The starting design is a 70-residue minibinder modelled against small nuclear ribonucleoprotein Sm D2 from Alveolata. All structures and effects on binding described here come from structure prediction, not from laboratory measurement.

Target sequence: MTEDSNIESQTTKKDNPSEGPLSLLTECVKTNTQILVNCRNNRKILGRVKAFDRHCNLLLTDAREIWTESMKSGKKGSAKYINKDRFISKLFVRGDSVILILKSPN

Starting binder sequence: VIIRIMKLLFDAGTPGLVWAEVEAEVGGVVTWYALAMAYEASQTLEEIMADLTRNVRPSVRFLEERRAQQ

Predicted starting complex, target first:
């Protein structure tokens, strides 16, 4: 069985404003679902969408900013990374810093 | 983690963003995810799809690990 294909594409053109990236965010607001946002500054943000606009500017609540830092002062020749996070009760994310928004299935 | 891109939607109202539905298979269990991803106008479709898989795979792994710890 060839289940290891990474890409099987189904490309459609959008002519309905209720579909696409904005509809994803609309559903997240309605369902109060946590999303994962990957930002260009190597930060992951888990948060609930309070508001958004067509430029993908986001107002998140109960956000948790997550990132890694290298600890190269440790063992030589093997990079060690630690996970860090901080809680931010209300966070604004500029749309131009967003790489990926992923909606968790539950 | 196996990622299958099931749907891509490019929207003129949000240029530079692509919407996708993917299936993620982890240990034989298939889960679907909805996502939006930024892309550059200079990228080919092939490059965009490769970037999507590259960004989605570690993100799914991260979410699945958090869910397993709950």
């Amino acid at each position: 069985m060839t289940e290891d294909s990474n890409i099987e594409s189904q490309t459609t053109k959008k002519d309905n404003p209720s579909e696409g990236p904005l509809s994803l965010l609309t559903e997240c607001v309605k369902t109060n679902t946590q999303i994962l946002v990957n930002c260009r500054n190597n930060r992951k943000i888990l948060g609930r969408v309070k508001a958004f606009d067509r430029h993908c500017n986001l107002l998140l609540t109960d956000a948790r900013e997550i990132w890694t830092e290298s600890m190269k002062s440790g063992k030589k020749g093997s990079a060690k990374y630690i996970n860090k996070d901080r809680f931010i009760s209300k966070l604004f994310v500029r749309g131009d810093s967003v790489i990926l928004i992923l909606k968790s299935p539950n | 983690v196996i990622i299958r891109i099931m749907k891509l939607l490019f929207d003129a109202g949000t240029p530079g963003l692509v919407w996708a539905e993917v299936e993620a298979e982890v240990g034989g269990v298939v889960t679907w995810y909805a996502l939006a991803m930024a892309y550059e106008a200079s990228q080919t479709l092939e490059e965009i799809m490769a970037d999507l898989t590259r960004n989605v795979r570690p993100s799914v792994r991260f979410l699945e690990e958090r869910r397993a710890q709950q």

The binder's third strand pairs with a target strand, its A34, A36 and A38 forming backbone hydrogen bonds with target K103, I101 and I99, respectively. Binder L17 and W19, on the second strand, lie against target P21. The binder helix covers the target's sheet around L36, N38, K44 and I66.

## Variant 1: L17E and L45Y

Binder L17 rests on target P21 and C56, while L45, in the helix, has no stable contact. The variant is predicted to bind less tightly than the starting design, which is kept. No reliable pose emerges. Placing a charge on a nonpolar patch is a plausible cause, although L45Y may contribute.

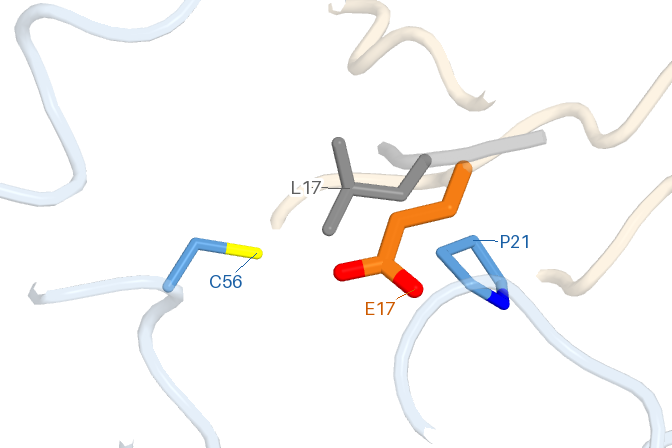
L17E beside target P21 and C56, with the old side chain gray, the new one orange and target residues blue. These views use one predicted model apiece and draw its polar contacts as dashes; only those that persist from model to model count as bonds in the text.

## Variant 2: P58D

Binder P58 lies in the helix and makes no consistent contact. Carrying P58D, the binder forms a stronger predicted interaction than the starting design, and the substitution is carried forward. D58 makes a salt bridge with target K44. The charge pairing probably helps, and removing a proline may also steady the helix.

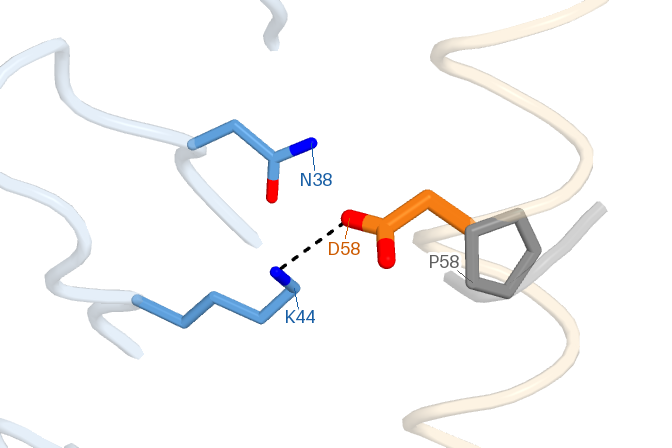
P58D with target N38 and K44.

## Variant 3: W32Y and V56Y

Binder W32, on the third strand, grazes target P105, and V56, in the helix, grazes target L100. The predicted outcome is a large decline from the best design so far. Y32 meets target S104 and Y56 meets target L100 and L102, but the pose shifts and the backbone bond to target K103 disappears. A bulky ring at 56 may pry the strands apart, though neither substitution is tested alone.

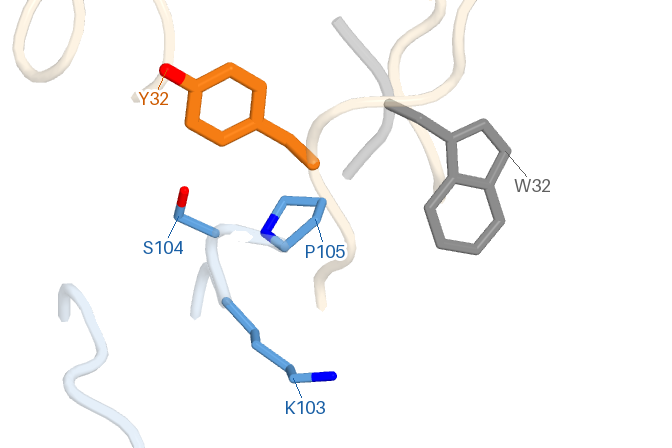
W32Y with target K103, S104 and P105.

## Variant 4: D11N and L35Y

Binder D11, in a loop, brushes target E19 and P21, while L35 sits on target L100 and L102 in the middle of the paired strand. With these substitutions, affinity is expected to fall far below that of the best design so far. The binder cannot be placed with confidence. Tyrosine may be too large for position 35, but an effect of D11N is not excluded.

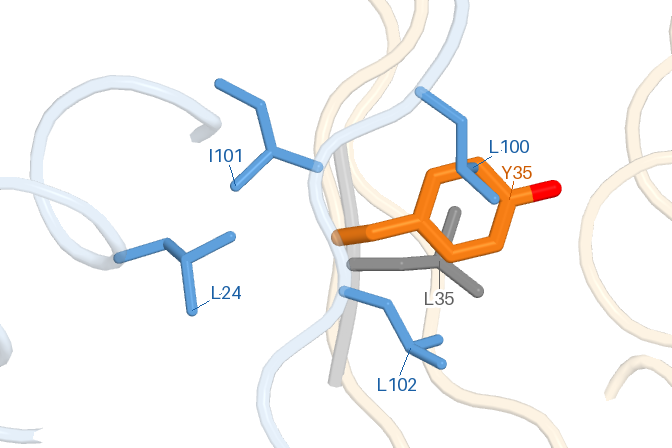
L35Y, laid onto the earlier design's pose, with target L24, L100, I101 and L102.

## Variant 5: F62L

Binder F62 projects from the helix onto target L36, K44 and I66. Placed in the best design so far, F62L seems inconsequential for predicted binding and is not kept. Leucine reaches the same residues, suggesting that an aromatic ring is unnecessary. The D58 salt bridge is lost, perhaps offset by new contacts from binder M37 to target I99 and binder N55 to target N38.

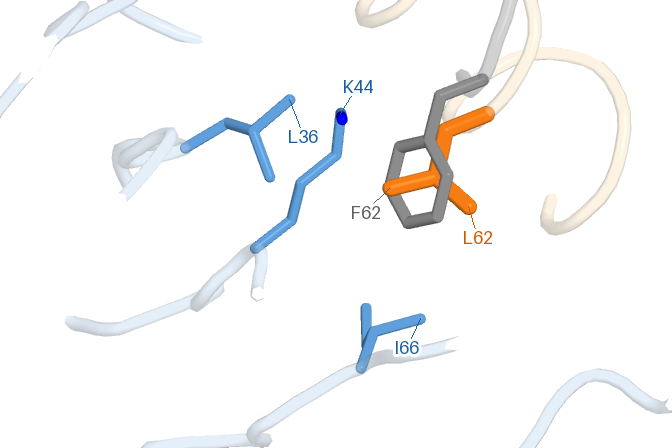
F62L with target L36, K44 and I66.

## Variant 6: G13Q and F62L

The same helix substitution is combined with one at binder G13, a loop residue with no lasting contact. For modelled binding, the pair is neutral, and the best design so far stands. Q13 finds no steady partner. L62 again covers target L36, K44 and I66, and the salt bridge again gives way to contacts from binder M37 and N55.

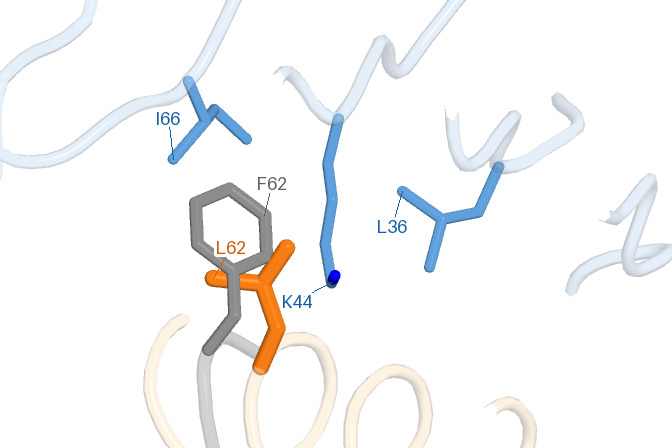
F62L in this variant, with target L36, K44 and I66.

## Variant 7: K7L and F62V

Binder K7, on the first strand, has no stable contact, whereas F62 spans target L36, K44 and I66. The variant is predicted to bind less tightly than the best design so far. L7 remains unengaged, V62 no longer reaches target L36, and binder R66 loses target L46. Valine is probably too short here and is also less suited to a helix, though K7L could play a part.

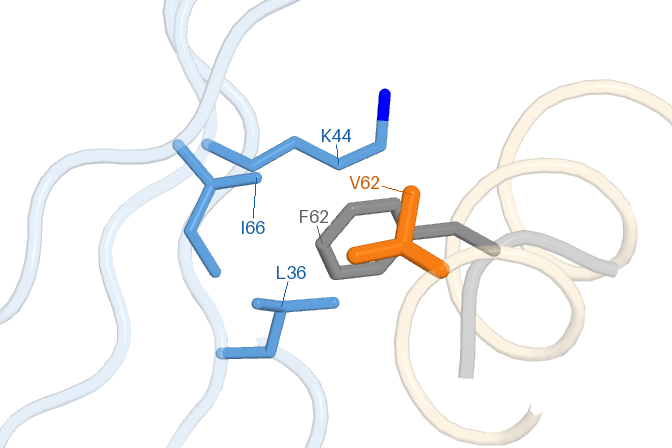
F62V with target L36, K44 and I66.

## Variant 8: D58E

Binder D58 pairs with target K44. With D58E, the computed interaction matches that of the best design so far, and aspartate stays. Glutamate preserves the salt bridge and also lies against the lysine, so either length of acidic side chain appears to serve.

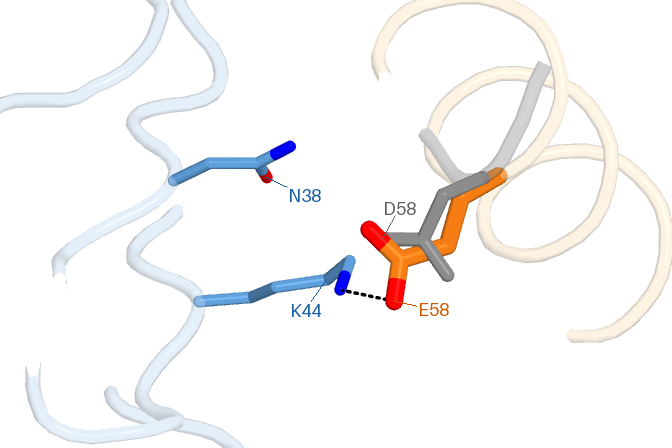
D58E with target N38 and K44.

## Variant 9: L35F and L63P

Binder L35 contacts target L100 and L102, and binder L63, in the helix, contacts target L36. The result is a steep decline in predicted binding from the best design so far, with no dependable pose. Proline could break the helix, and phenylalanine could crowd the strand interface as proposed for tyrosine. The two effects cannot be separated.

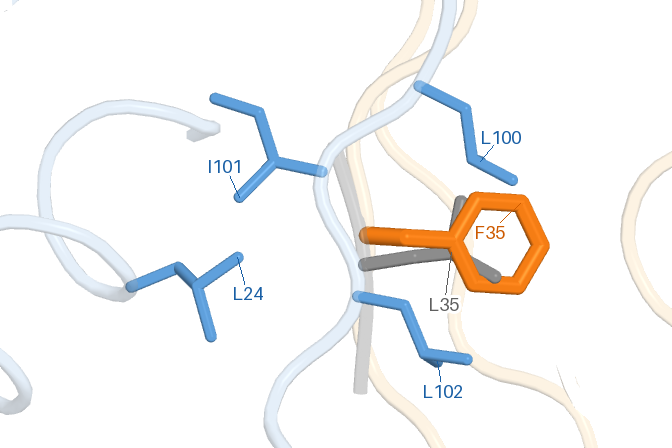
L35F with target L24, L100, I101 and L102.

## Variant 10: W19Y and A36L

Binder W19 lies on target G20 and P21, and binder A36 touches P21 while its backbone bonds to target I101. With both substitutions, affinity is expected to increase, making this the best design so far. Y19 contacts target P21 and L24. Binder L36 keeps the backbone bond and reaches target P21, L24, L25 and I101. Filling this hydrophobic space between the target's helix and strand is a likely benefit, although the credit belongs to the pair.

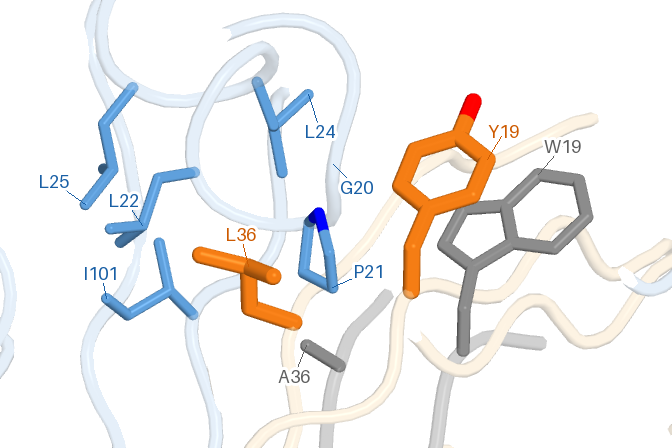
A36L and W19Y with target G20, P21, L22, L24, L25 and I101.

## Variant 11: L9F and F10L

Binder L9, ending the first strand, contacts target T11, and the adjoining loop residue F10 skims target E8, Q10 and T11. In the best design so far, these substitutions appear to leave predicted binding unchanged, and they are not kept. F9 moves to target G20 and P21, while L10 has no steady partner. One peripheral contact may simply replace another.

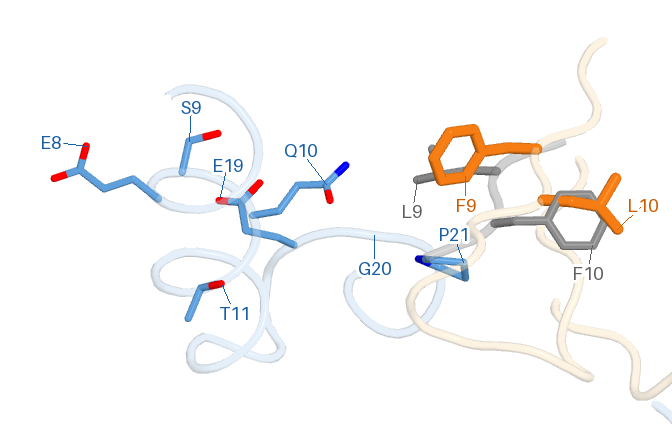
L9F and F10L with target E8 to T11 and E19 to P21.

## Variant 12: S59E

Binder S59, in the helix, hydrogen-bonds to target N38. For predicted binding, S59E is very harmful relative to the best design so far. E59 retains that bond, contacts target L36 and L100, and forms a salt bridge with target K44. Meanwhile, binder D58 loses its bridge and binder T31 loses target P105. Despite the added contacts, fitting a long, charged side chain among leucines is probably costly.

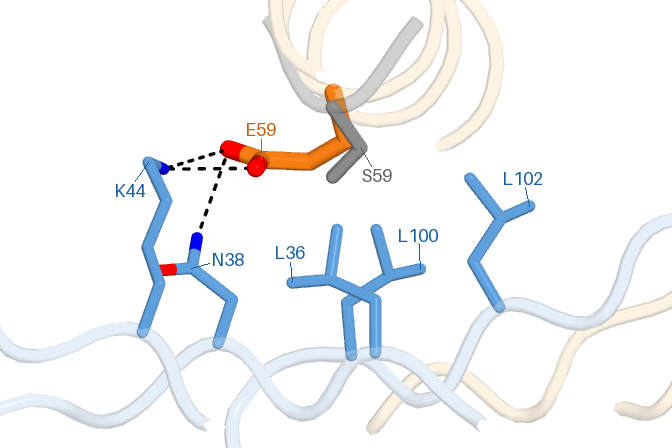
S59E with target L36, N38, K44, L100 and L102.

## Variant 13: L8V and A38Y

Binder L8, on the first strand, lightly touches target I7 to S9. Binder A38 rests on target I99 and bonds to its backbone. The modelled complex binds less tightly than the best design so far. V8 has no stable contact, while Y38 keeps the backbone bond, meets target C56 and V98, and hydrogen-bonds to the backbone of target H55. These contacts do not readily explain the decline.

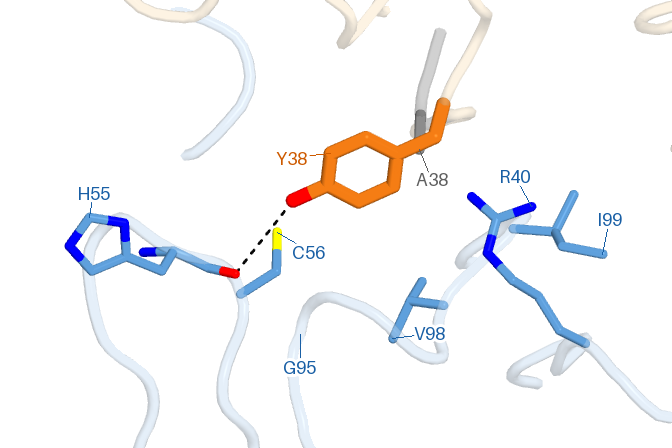
A38Y with target R40, H55, C56, G95, V98 and I99.

## Variant 14: W32P and L35A

Binder W32 only grazes target P105, while L35 lies on target L100 and L102. Carrying both substitutions, the binder forms a stronger predicted interaction and becomes the best design so far. P32 and A35 touch the target only lightly, but binder N55 now contacts target L100, and binder V56 contacts L100 and L102. A small residue at 35 may let the helix settle closer. That would fit the poor results with aromatic residues there, although W32P may share the credit.

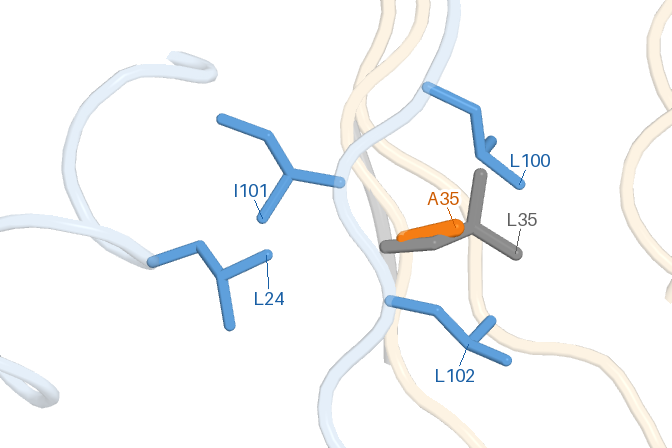
L35A with target L24, L100, I101 and L102.

## Variant 15: P32D and R61E

Binder P32 has a glancing contact with target P105, and R61, in the helix, has no steady partner. The predicted outcome is no change from the best design so far, which is retained. D32 and E61 are as little engaged as the residues they replace, which probably explains the tolerance.

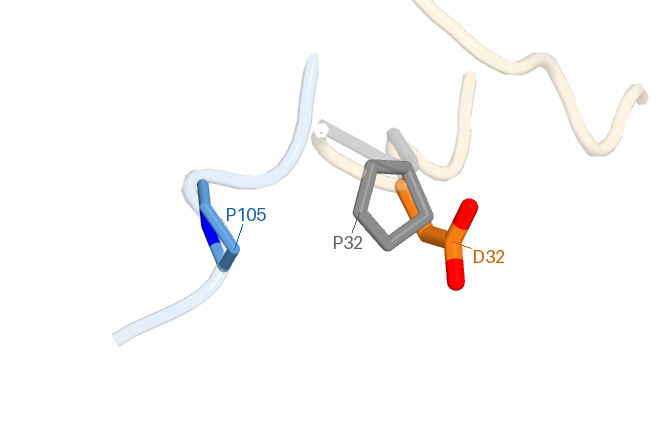
P32D with target P105.

## Variant 16: A34K and S59T

Binder A34 bonds to the backbone of target K103, and S59 now only brushes target L36, N38, L100 and L102. With these substitutions, affinity is expected to stay level with the best design so far, and neither is kept. K34 adds a salt bridge to target E27 and a contact with target L24. T59 lies against target L36 and L102 and hydrogen-bonds to N38. Why these additions bring no gain is unclear.

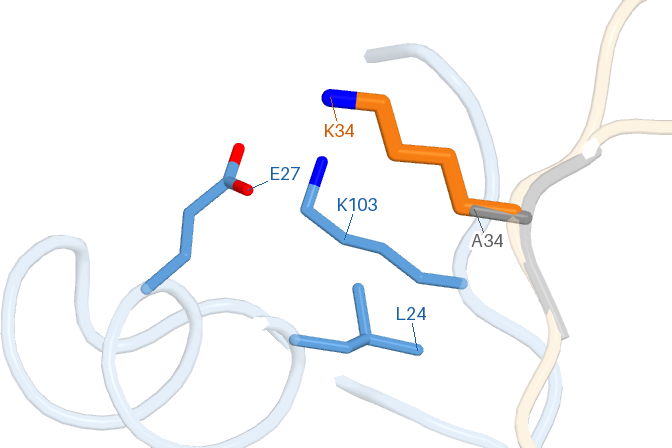
A34K with target L24, E27 and K103.

## Variant 17: L9H

In the best design so far, binder L9 lies against target G20. L9H seems to make no difference to computed binding and is not adopted. Histidine keeps the same contact, suggesting that this edge position does not need a strongly hydrophobic residue.

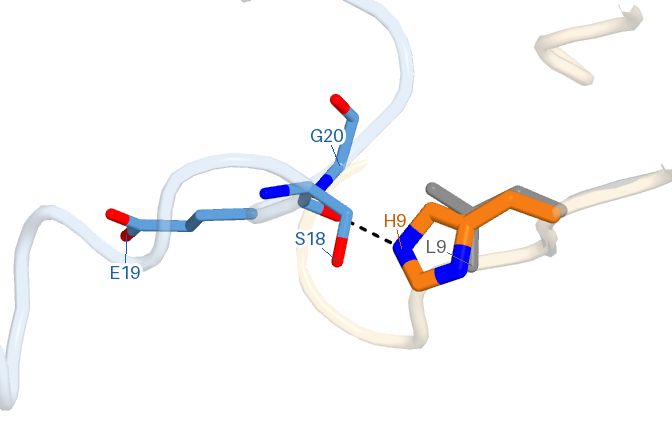
L9H with target S18, E19 and G20.

## Variant 18: N55R and D58E

In the binder helix, N55 contacts target L100 and D58 pairs with target K44. For predicted binding, the substitutions are inconsequential, leaving the best design so far in place. R55 contacts target I99 instead, and E58 maintains the salt bridge, consistent with the neutral result of D58E alone.

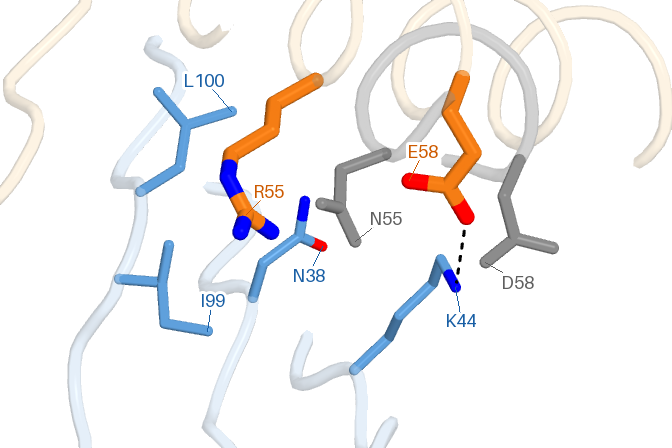
N55R and D58E with target N38, K44, I99 and L100.

## The overall best design

Variant 14 ranks highest, with predicted binding far better than that of the starting design. It carries W19Y, W32P, L35A, A36L and P58D.

Final binder sequence: VIIRIMKLLFDAGTPGLVYAEVEAEVGGVVTPYAALMAYEASQTLEEIMADLTRNVRDSVRFLEERRAQQ

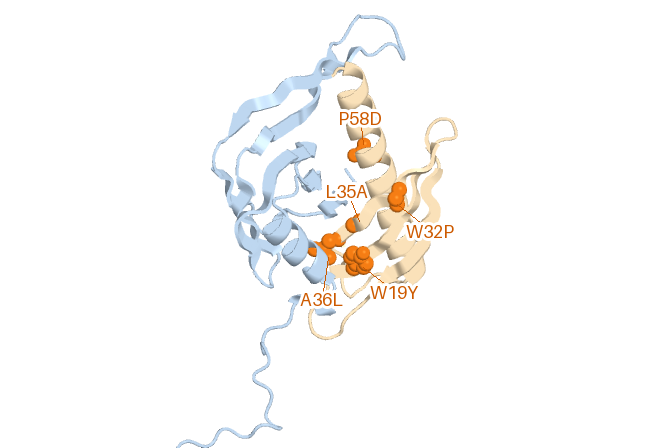
The whole final complex, with the target pale blue, the binder pale orange and side chains that differ from the start as orange spheres.

The predictions favor a binder that pairs the backbone of positions 34, 36 and 38 with target K103, I101 and I99 and packs closely on both sides of that strand. On one side, leucine at 36 together with tyrosine at 19 covers the hydrophobic patch around target P21, L24 and L25, and position 17 is best left nonpolar. On the other, alanine at 35, introduced alongside proline at 32, appears to leave room for binder N55 and V56 to reach the target's L100 and L102 patch.

Along the binder helix, the predictions favor aspartate or glutamate at 58 facing target K44, a small polar residue such as serine or threonine at 59, and phenylalanine or leucine at 62. Binder positions 9, 13, 32 and 61 appear tolerant. The clearest substitution to avoid is glutamate at 59. Paired substitutions also argue, less directly, against glutamate at 17, aromatic residues at 35, 38 and 56, valine at 62 and proline at 63.